Biochemist: The target is a DUF4259 domain-containing protein from Actinomycetota: MSDWNPKDPEALTTRYDLADWSVDDRADVAAALADAEIAHSWDGSELLVAQDTEQVVDAILDEIEDELDNHEDGDDESGEDNITEYELDEWSEGERKQLCDMLDNLDIGYRWDGTMLLVPIGVEAIVDSCLDSIDSRGVTFVDDNN

The starting antibody Fv, numbered sequentially along each chain, is: VH: QVQLQESGPGLVKPSETLSLTCTVSGFSISDNAWHWVRQAPGKGLEWLGVIYVGFPPTYNTPFTSRLTISVDTSKNQFSLKLSSVTAADTAVYYCARGANNDSAHWGQGTLVTVSS VL: EIVLTQSPDFQSVTPKEKVTITCRASQSVLDLLHWYQQKPDQSPKLLIKHASELLSGIPSRFSGSGSGTDFTLTINSLEAEDAATYYCQQKFSNQRTFGQGTKLEIK

In silico complex, binder last:
């Protein structure tokens, strides 16, 4: 239960300086905090939260910041050309976990950017086979192949 | 108790084919990726290739014309053949289990000498 | 091919000192970079996966850091048993590559 009031001068408050974040990214933070039912307030570009929520808030900020770093990596040279992206936002967390277990057993390198799977170019046929296996077990579209 | 054991002849003549087998116990060979790595005496590690059952192997590019990696699921084994060997192919050959979420399991290695 | 360049090639070290080994990739490998230890006449042993994830049973004096192209293996308070050759390996490409190795010797 949060009785935290950011306008109370005796409230135990943690402040995060998000001035370097875009307006859209600060909105994403607010949405994630609201989804987690974490009381928060803004002082300009500073995010204020109850001190006892700091660990959860740190985790949320770290995840969004990791997405920023991947998105804002300005090295447009060989890195982007060597990665294939799979958007899996319509998959459940359980389905994405199953995919990770399969890729781990195949010794395939991958990383997540939110719900987007990043894999090296050259392993797409293997990854596609894994995706098809999980997709056919989860939500079955009628396979109209003969 | 996963164990990998390389086996094959320790001496191969130049221009012949080097043939090694890795026997896997404690795991089904169908469940993971399987690698060959070699190390010439006094030199570093050199990755040769990987195989997963049901997929074509991937070879280190300089070896694509000489290297074949294959699997025998009924014997729980995978194998390496390297054709047209020279003294430069003298090395300790390791087989290894590949998995991102596990300790790599390596065989003890077997020295193969290419000499007349 | 992704080339991994380690530094230094050799280092003679005093026990209990901090040792740092670097690995630089010719292109980004994200954090898909792993560290192996190989003692004489032994198979390589995986120490660290994904740049910084220490494997179970590996002493906490070992740590790894980095992402992209620049990676570091650190041995905090070296022990005599740590004399070995250390290799980085990338698993970003299906064409796996190792660094050339860094040999640590005890003074």
């Amino acid at each position: 239960m949060s009785d935290w009031n950011p306008k109370d001068p005796e409230a135990l408050t943690t402040r995060y300086d998000l001035a370097d974040w875009s307006v859209d990214d600060r909105a994403d933070v607010a949405a994630a905090l609201a989804d987690a039912e974490i009381a928060h307030s803004w002082d300009g570009s500073e995010l204020l939260v109850a001190q006892d929520t700091e660990q959860v808030v740190d985790a949320i900020l770290d995840e969004i910041e990791d997405e920023l770093d991947n998105h804002e990596d300005g090295d447009d040279e060989s890195g982007e050309d060597n990665i294939t992206e799979y958007e899996l936002d319509e998959w459940s967390e359980g389905e994405r976990k199953q995919l990770c277990d399969m890729l781990d057993n195949l010794d395939i390198g991958y990383r997540w950017d939110g719900t987007m799977l990043l894999v090296p170019i050259g392993v797409e046929a293997i990854v596609d086979s894994c995706l098809d296996s999980i997709d056919s077990r989860g939500v079955t579209f009628v396979d109209d192949n003969n | 108790q996963v164990q990998l054991q390389e086996s094959g002849p320790g001496l191969v003549k130049p221009s012949e084919t080097l043939s090694l087998t890795c026997t896997v116990s404690g795991f089904s060979i169908s469940d993971n990726a399987w690698h060959w790595v070699r190390q010439a005496p006094g030199k570093g590690l050199e990755w040769l290739g990987v195989i997963y059952v049901g997929f074509p192997p991937t070879y280190n590019t300089p070896f694509t014309s000489r290297l074949t990696i294959s699997v025998d699921t009924s014997k729980n084994q995978f194998s390496l053949k390297l054709s047209s060997v020279t003294a430069a192919d003298t090395a300790v050959y390791y087989c290894a289990r590949g998995a991102n979420n596990d300790s790599a399991h390596w065989g003890q290695g077997t020295l193969v000498t290419v000499s007349s | 091919e992704i080339v991994l360049t380690q530094s230094p090639d050799f280092q003679s070290v005093t026990p209990k000192e901090k040792v740092t080994i670097t690995c630089r990739a010719s292109q980004s490998v994200l954090d898909l970079l792993h560290w192996y230890q190989q003692k004489p006449d032994q198979s390589p042993k995986l120490l660290i996966k994904h740049a910084s994830e220490l494997l179970s049973g590996i002493p906490s004096r070992f740590s790894g850091s980095g992402s992209g192209t620049d990676f570091t293996l650190t041995i905090n308070s070296l022990e005599a048993e740590d004399a070995a050759t250390y290799y980085c390996q990338q698993k970003f490409s299906n064409q796996r590559t190792f660094g050339q190795g860094t040999k640590l010797e005890i003074k």

Structural biologist: Every structure and effect on binding here is computed rather than measured.

Biochemist: How does a design bind with tyrosines in place of heavy His35 and Gly98, valine in place of light Phe92 and phenylalanine in place of light Asn94?

Structural biologist: Far more weakly than the starting antibody, by prediction. Heavy His35 originally hydrogen-bonds to target Asp107, with heavy Gly98 close by. Light Phe92 rests on target Asn82 and Ile83, and light Asn94 on target Val123. The tyrosines may crowd Asp107, but no reliable pose emerges to confirm that.

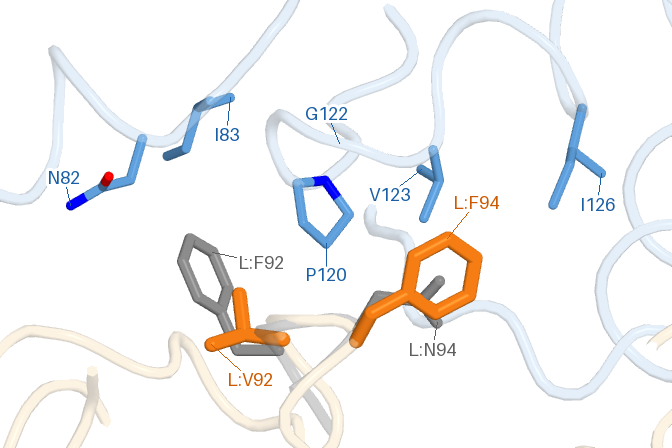
Light Val92 and Phe94 are overlaid on the earlier pose near target Asn82, Ile83 and Val123, with old side chains gray, new ones orange and target residues blue. Each close-up shows one of several predicted models, with close polar atoms joined by dashes; the text goes by what most predictions agree on, which may be fewer bonds.

Biochemist: How would serine in place of heavy Asn101 and asparagine in place of light Asp31 change engagement?

Structural biologist: Predicted engagement weakens. Heavy Asn101 lies against target Asp104, and light Asp31 forms a salt bridge with target Arg111. The new pose is uncertain, but neutral asparagine cannot preserve that charge pairing.

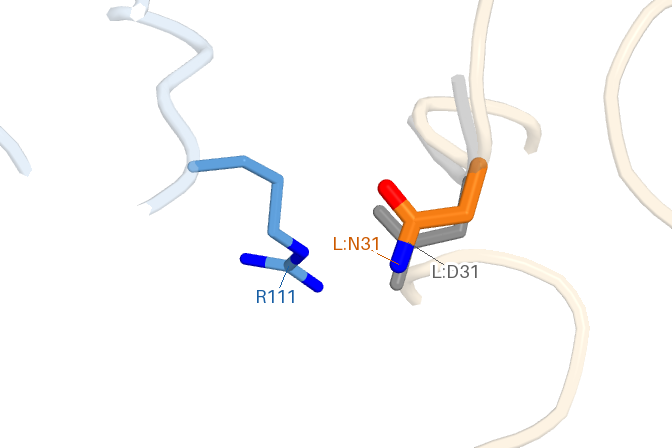
Light Asn31 is overlaid on the earlier pose beside target Arg111.

Biochemist: Should affinity rise with tyrosine in place of heavy Phe55, plus phenylalanine, tryptophan and leucine in place of light Leu32, Phe92 and Gln95?

Structural biologist: Yes, an increase is expected, and this becomes the incumbent. In a shifted pose, light Phe32 reaches beyond target Gly109 to Tyr110 and Arg111, while light His50 leaves Arg111. Light Trp92 trades target Asn82 and Ile83 for Gly109, Tyr110, Val119 and Pro120. Heavy Tyr55 keeps target Ile126 and exchanges Ser129 for Leu106; light position 95 has no stable contact either way. Broad rings plausibly suit the exposed backbone around the glycine, though no mutation is isolated.

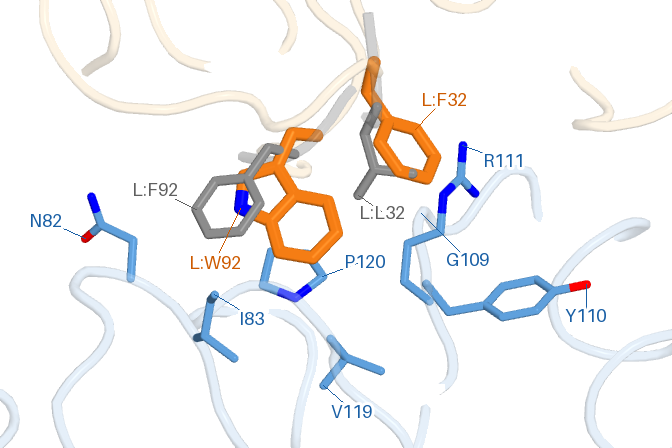
Light Trp92 and Phe32 appear with target Gly109, Tyr110, Arg111 and Pro120.

Biochemist: Would phenylalanine, leucine and serine in place of heavy Tyr52, Tyr55 and Asn101, with glutamate in place of light Asp31, destabilise the complex?

Structural biologist: Yes, it is predicted to be less stable than the incumbent. Heavy Leu55 loses target Leu106, and heavy Ser101 loses target Asp104. Heavy Phe52 adds target Asn105, and light Glu31 retains the salt bridge, so the lost packing seems the likelier cause.

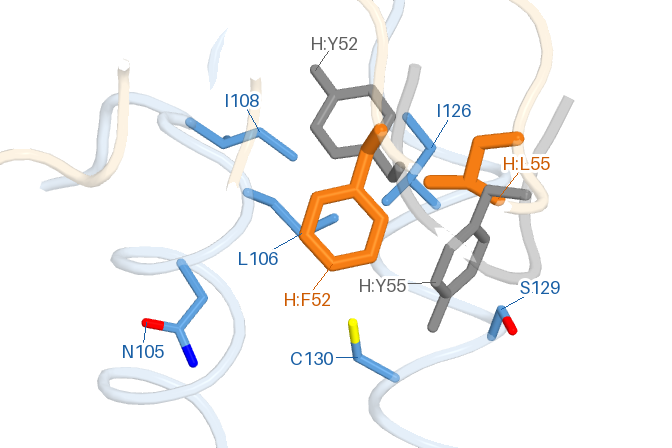
Heavy Leu55 and Phe52 appear with target Asn105, Leu106 and Ile126.

Biochemist: What affinity change is expected with glutamine in place of light Phe32 and valine in place of light Trp92?

Structural biologist: A large predicted decrease. Light Gln32 hydrogen-bonds to the target's Tyr110 backbone but loses Arg111, while light Val92 merely grazes target Pro120. Heavy Tyr55 and light Asn94 also lose packing. The new bond apparently cannot replace the aromatic surfaces.

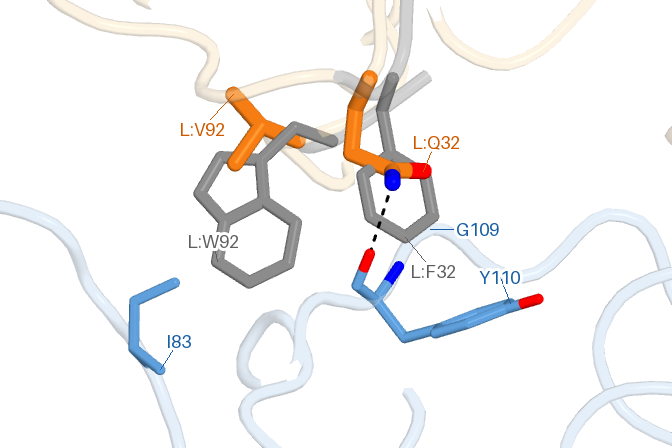
Light Val92 and Gln32 appear near target Ile83, Gly109 and Tyr110, with the previous binder superimposed.

Biochemist: How does binding compare with threonine in place of light Glu53 and phenylalanine in place of light Trp92?

Structural biologist: It is modelled as weaker than the incumbent's. Neither residue at light 53 holds a contact. Light Phe92 keeps target Pro120 but returns to Asn82 and Ile83, suggesting that the smaller ring cannot span Gly109, Tyr110 and Val119.

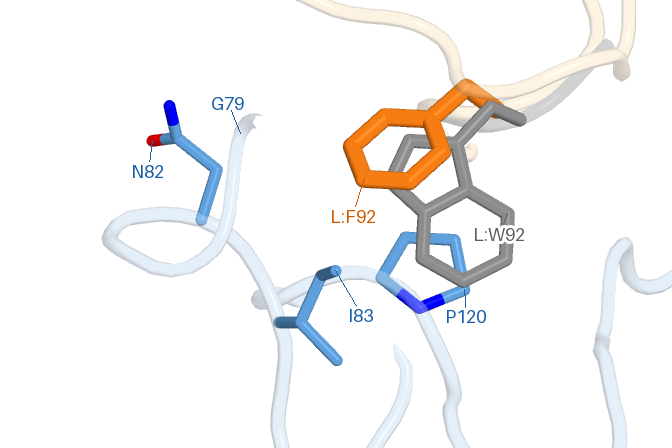
Light Phe92 appears near target Asn82, Ile83 and Pro120, with the previous binder superimposed.

Biochemist: What happens to engagement with valine in place of heavy Tyr55 and leucine in place of light Trp92?

Structural biologist: It is predicted to weaken. Heavy Val55 keeps target Ile126 but loses Leu106, and light Leu92 leaves the tryptophan's patch for target Ile83. Hydrophobicity alone seems insufficient.

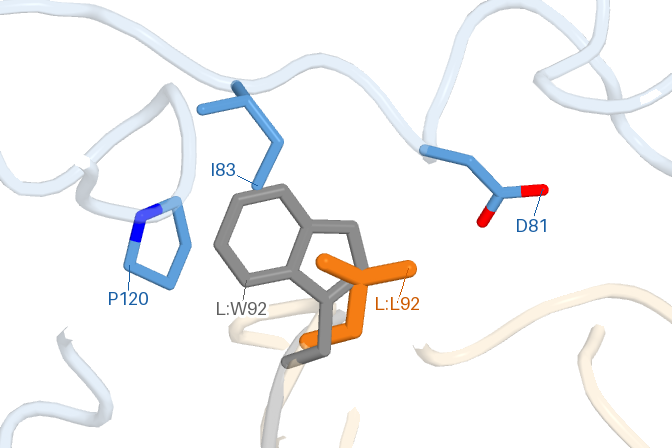
Light Leu92 appears near target Ile83 and Pro120, with the previous binder superimposed.

Biochemist: Are aspartate in place of heavy Asn32 and phenylalanine in place of heavy Tyr52 expected to increase affinity?

Structural biologist: No, little change is expected, so the incumbent stays. Heavy position 32 only brushes target Asn105 either way. Heavy Phe52 keeps target Leu106 and adds Asn105, suggesting the tyrosine's hydroxyl is dispensable.

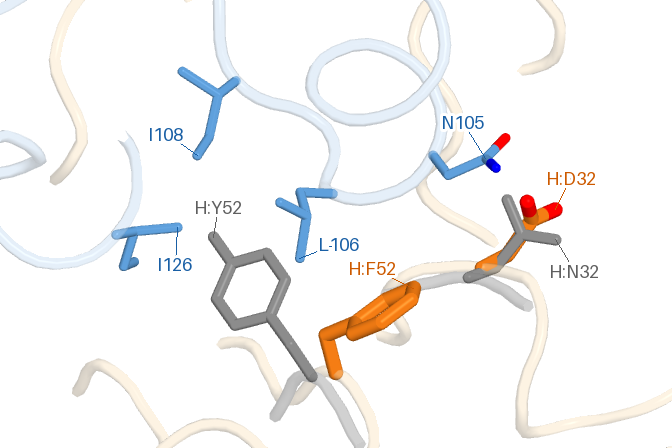
Heavy Phe52 and Asp32 appear with target Asn105 and Leu106.

Biochemist: Would serine in place of heavy Asp31 and tyrosine in place of light Asp31 destabilise the complex?

Structural biologist: Yes, severely, the predictions say. Heavy Asp31 scarcely reaches target Asn105, whereas light Asp31 pairs with target Arg111. Losing that salt bridge is the likelier cause, although the variant cannot be placed reliably.

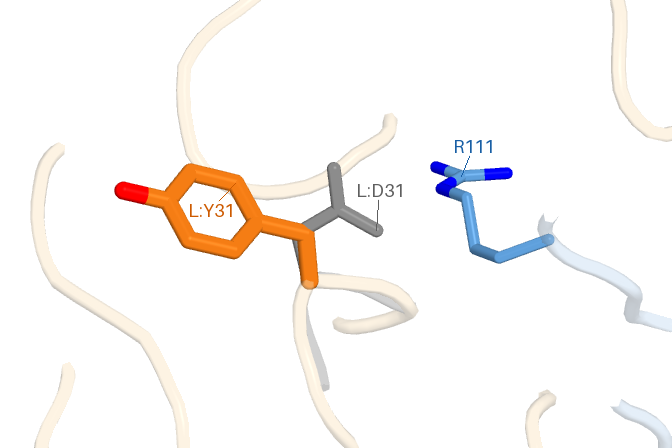
Light Tyr31 is overlaid on the earlier pose beside target Arg111.

Biochemist: How should affinity change with glycine in place of light Lys91 and leucine in place of light Asn94?

Structural biologist: An increase is predicted, and both carry forward. Light Leu94 sits on target Val123 as asparagine did, plausibly a better match for that nonpolar side chain. Light Gly91 gives up a salt bridge to target Asp107 and just skims Gly109. The pose moves, and the contacts don't explain why that loss is tolerated.

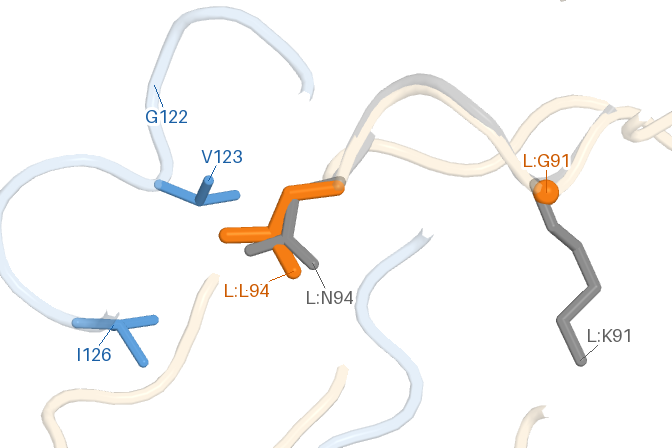
Light Leu94 and Gly91 appear with target Gly122, Val123 and Ile126, with the previous binder superimposed.

Biochemist: How does a design bind with phenylalanine in place of heavy Tyr52 and leucine in place of heavy Pro57?

Structural biologist: More tightly, by prediction, making it the new incumbent. Heavy Phe52 keeps target Leu106 and trades Asn105 for Ile126. Heavy Leu57 also reaches Ile126, where proline had no lasting contact. As the pose adjusts, heavy Tyr55 gains target Cys130 and heavy Asn32 settles against target Asn105. A fuller hydrophobic cluster may be responsible. Earlier designs with Phe52 bring no gain, which points tentatively to Leu57 or the pairing.

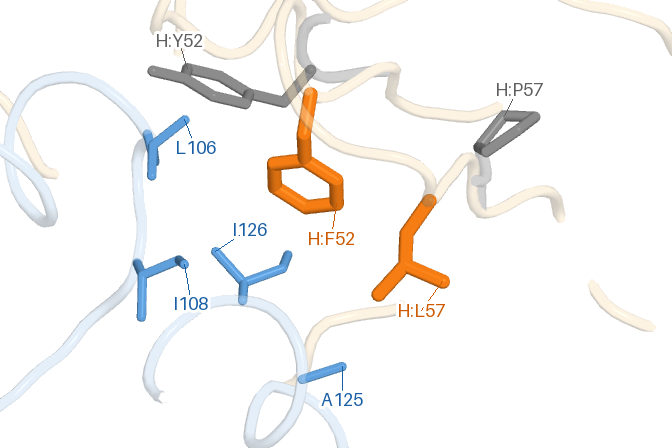
Heavy Phe52 and Leu57 appear near target Leu106 and Ile126, with the previous binder superimposed.

Biochemist: How would aspartate in place of heavy Asn32 and tyrosine in place of light Trp92 alter engagement?

Structural biologist: Computed engagement falls sharply. Heavy Asp32 still meets target Asn105. In the incumbent, light Trp92 covers its patch and also hydrogen-bonds to the target's Asn82 backbone; tyrosine retains only Pro120. Light Ser28 loses target Asn82 too, and light Phe32 loses target Arg111. I suspect the ring change most.

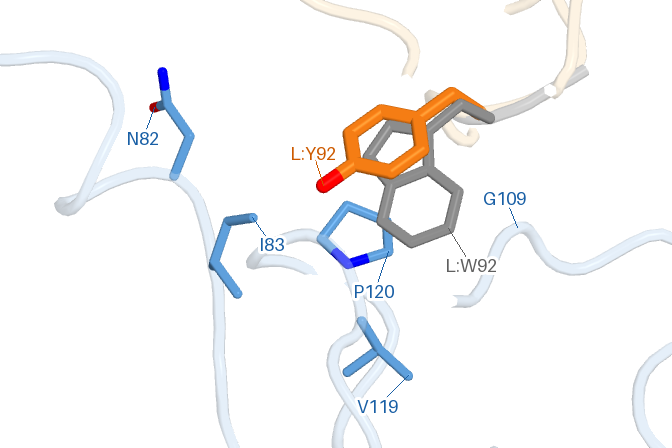
Light Tyr92 appears near target Asn82, Gly109 and Pro120, with the previous binder superimposed.

Biochemist: Should aspartate in place of light Phe32 and leucine in place of light Trp92 raise affinity?

Structural biologist: No, a large decrease is expected. Both rings covering target Gly109 and Tyr110 disappear, and burying aspartate there would probably be costly. Without a trustworthy pose, the new contacts are unknown.

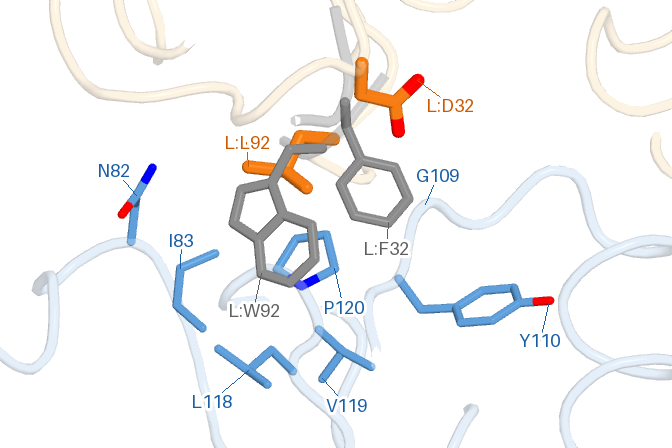
Light Leu92 and Asp32 appear with target Gly109, Tyr110 and Pro120.

Biochemist: Would valine in place of heavy Tyr55, aspartate in place of light Phe32, and phenylalanines in place of light Ser52 and Trp92 destabilise the complex?

Structural biologist: Yes, predicted stability drops greatly. Heavy Val55 keeps only target Leu106, and heavy Leu57 slips off target Ile126. Light Asp32 hardly reaches target Gly109 and Tyr110, while light Phe92 gains target Ile83 but loses Asn82, Tyr110 and Val119. Light position 52 loses a faint touch on target His40. Thinner packing on both chains probably contributes.

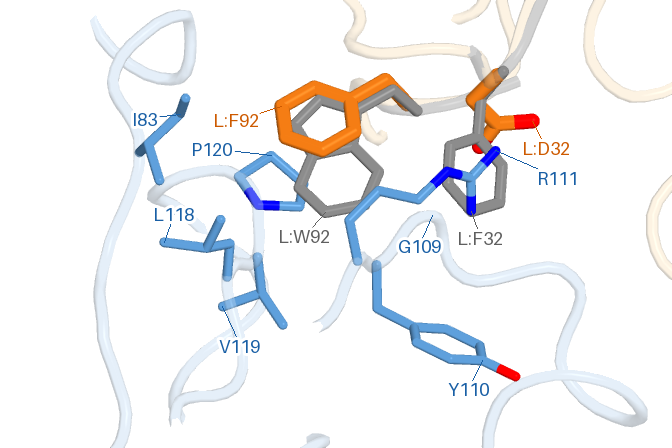
Light Phe92 and Asp32 appear near target Ile83, Gly109 and Tyr110, with the previous binder superimposed.

Biochemist: What is the expected affinity change with threonine in place of heavy Asp31 and valine in place of light Trp92?

Structural biologist: A large computed decrease. Heavy position 31 remains marginal beside target Asn105 and Leu106. Light Val92 holds only target Pro120. Light Leu30 and Phe32 pick up target Ile83 and Pro120 respectively, apparently too little to replace the tryptophan.

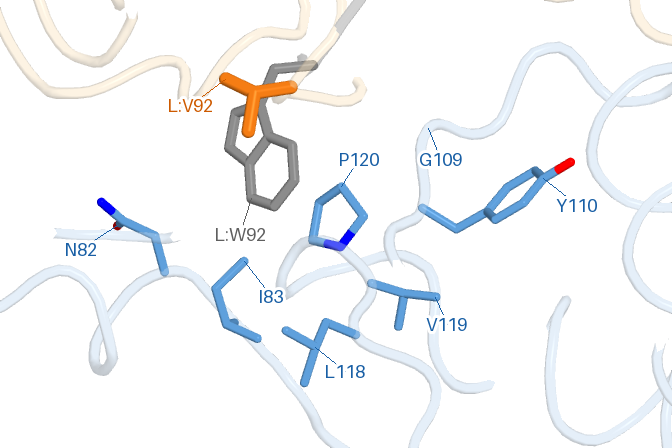
Light Val92 appears with target Asn82, Val119 and Pro120.

Biochemist: Which design is best overall?

Structural biologist: The one carrying heavy Phe52, Tyr55 and Leu57 with light Phe32, Gly91, Trp92, Leu94 and Leu95. It is predicted to bind far better than the start, with moderate confidence in its interface: VH: QVQLQESGPGLVKPSETLSLTCTVSGFSISDNAWHWVRQAPGKGLEWLGVIFVGYPLTYNTPFTSRLTISVDTSKNQFSLKLSSVTAADTAVYYCARGANNDSAHWGQGTLVTVSS VL: EIVLTQSPDFQSVTPKEKVTITCRASQSVLDFLHWYQQKPDQSPKLLIKHASELLSGIPSRFSGSGSGTDFTLTINSLEAEDAATYYCQQGWSLLRTFGQGTKLEIK

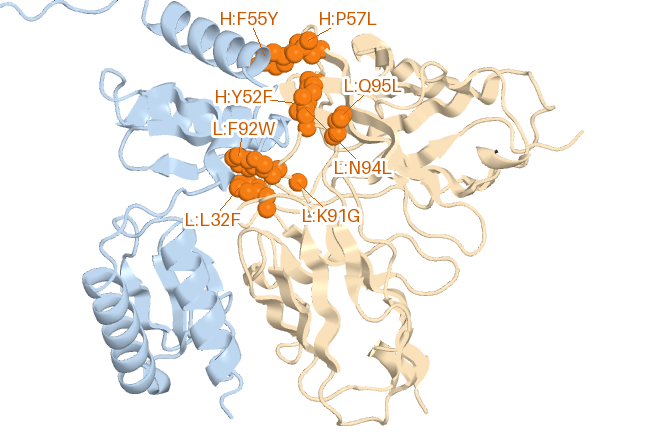
The final complex shows the target in pale blue, the binder in pale orange and the changed side chains as orange spheres.

Biochemist: What does this target want from a binder?

Structural biologist: The predictions favor aromatic cover around target Gly109 and Tyr110: phenylalanine at light 32 and tryptophan at light 92, which also reaches target Val119, Pro120 and the Asn82 backbone. They favor rings at heavy 52 and 55 and leucine at heavy 57 around target Leu106 and Ile126, and probably a nonpolar light 94 against target Val123.

The favored design also keeps its polar partners: an acid at light 31 for target Arg111, and heavy His35, heavy Asn100 and light Arg96 for target Asp107. Avoid shrinking light 92, making light 32 polar, removing the ring at heavy 55 or neutralising light 31. Because the mutations come in groups, each single-position preference remains an inference.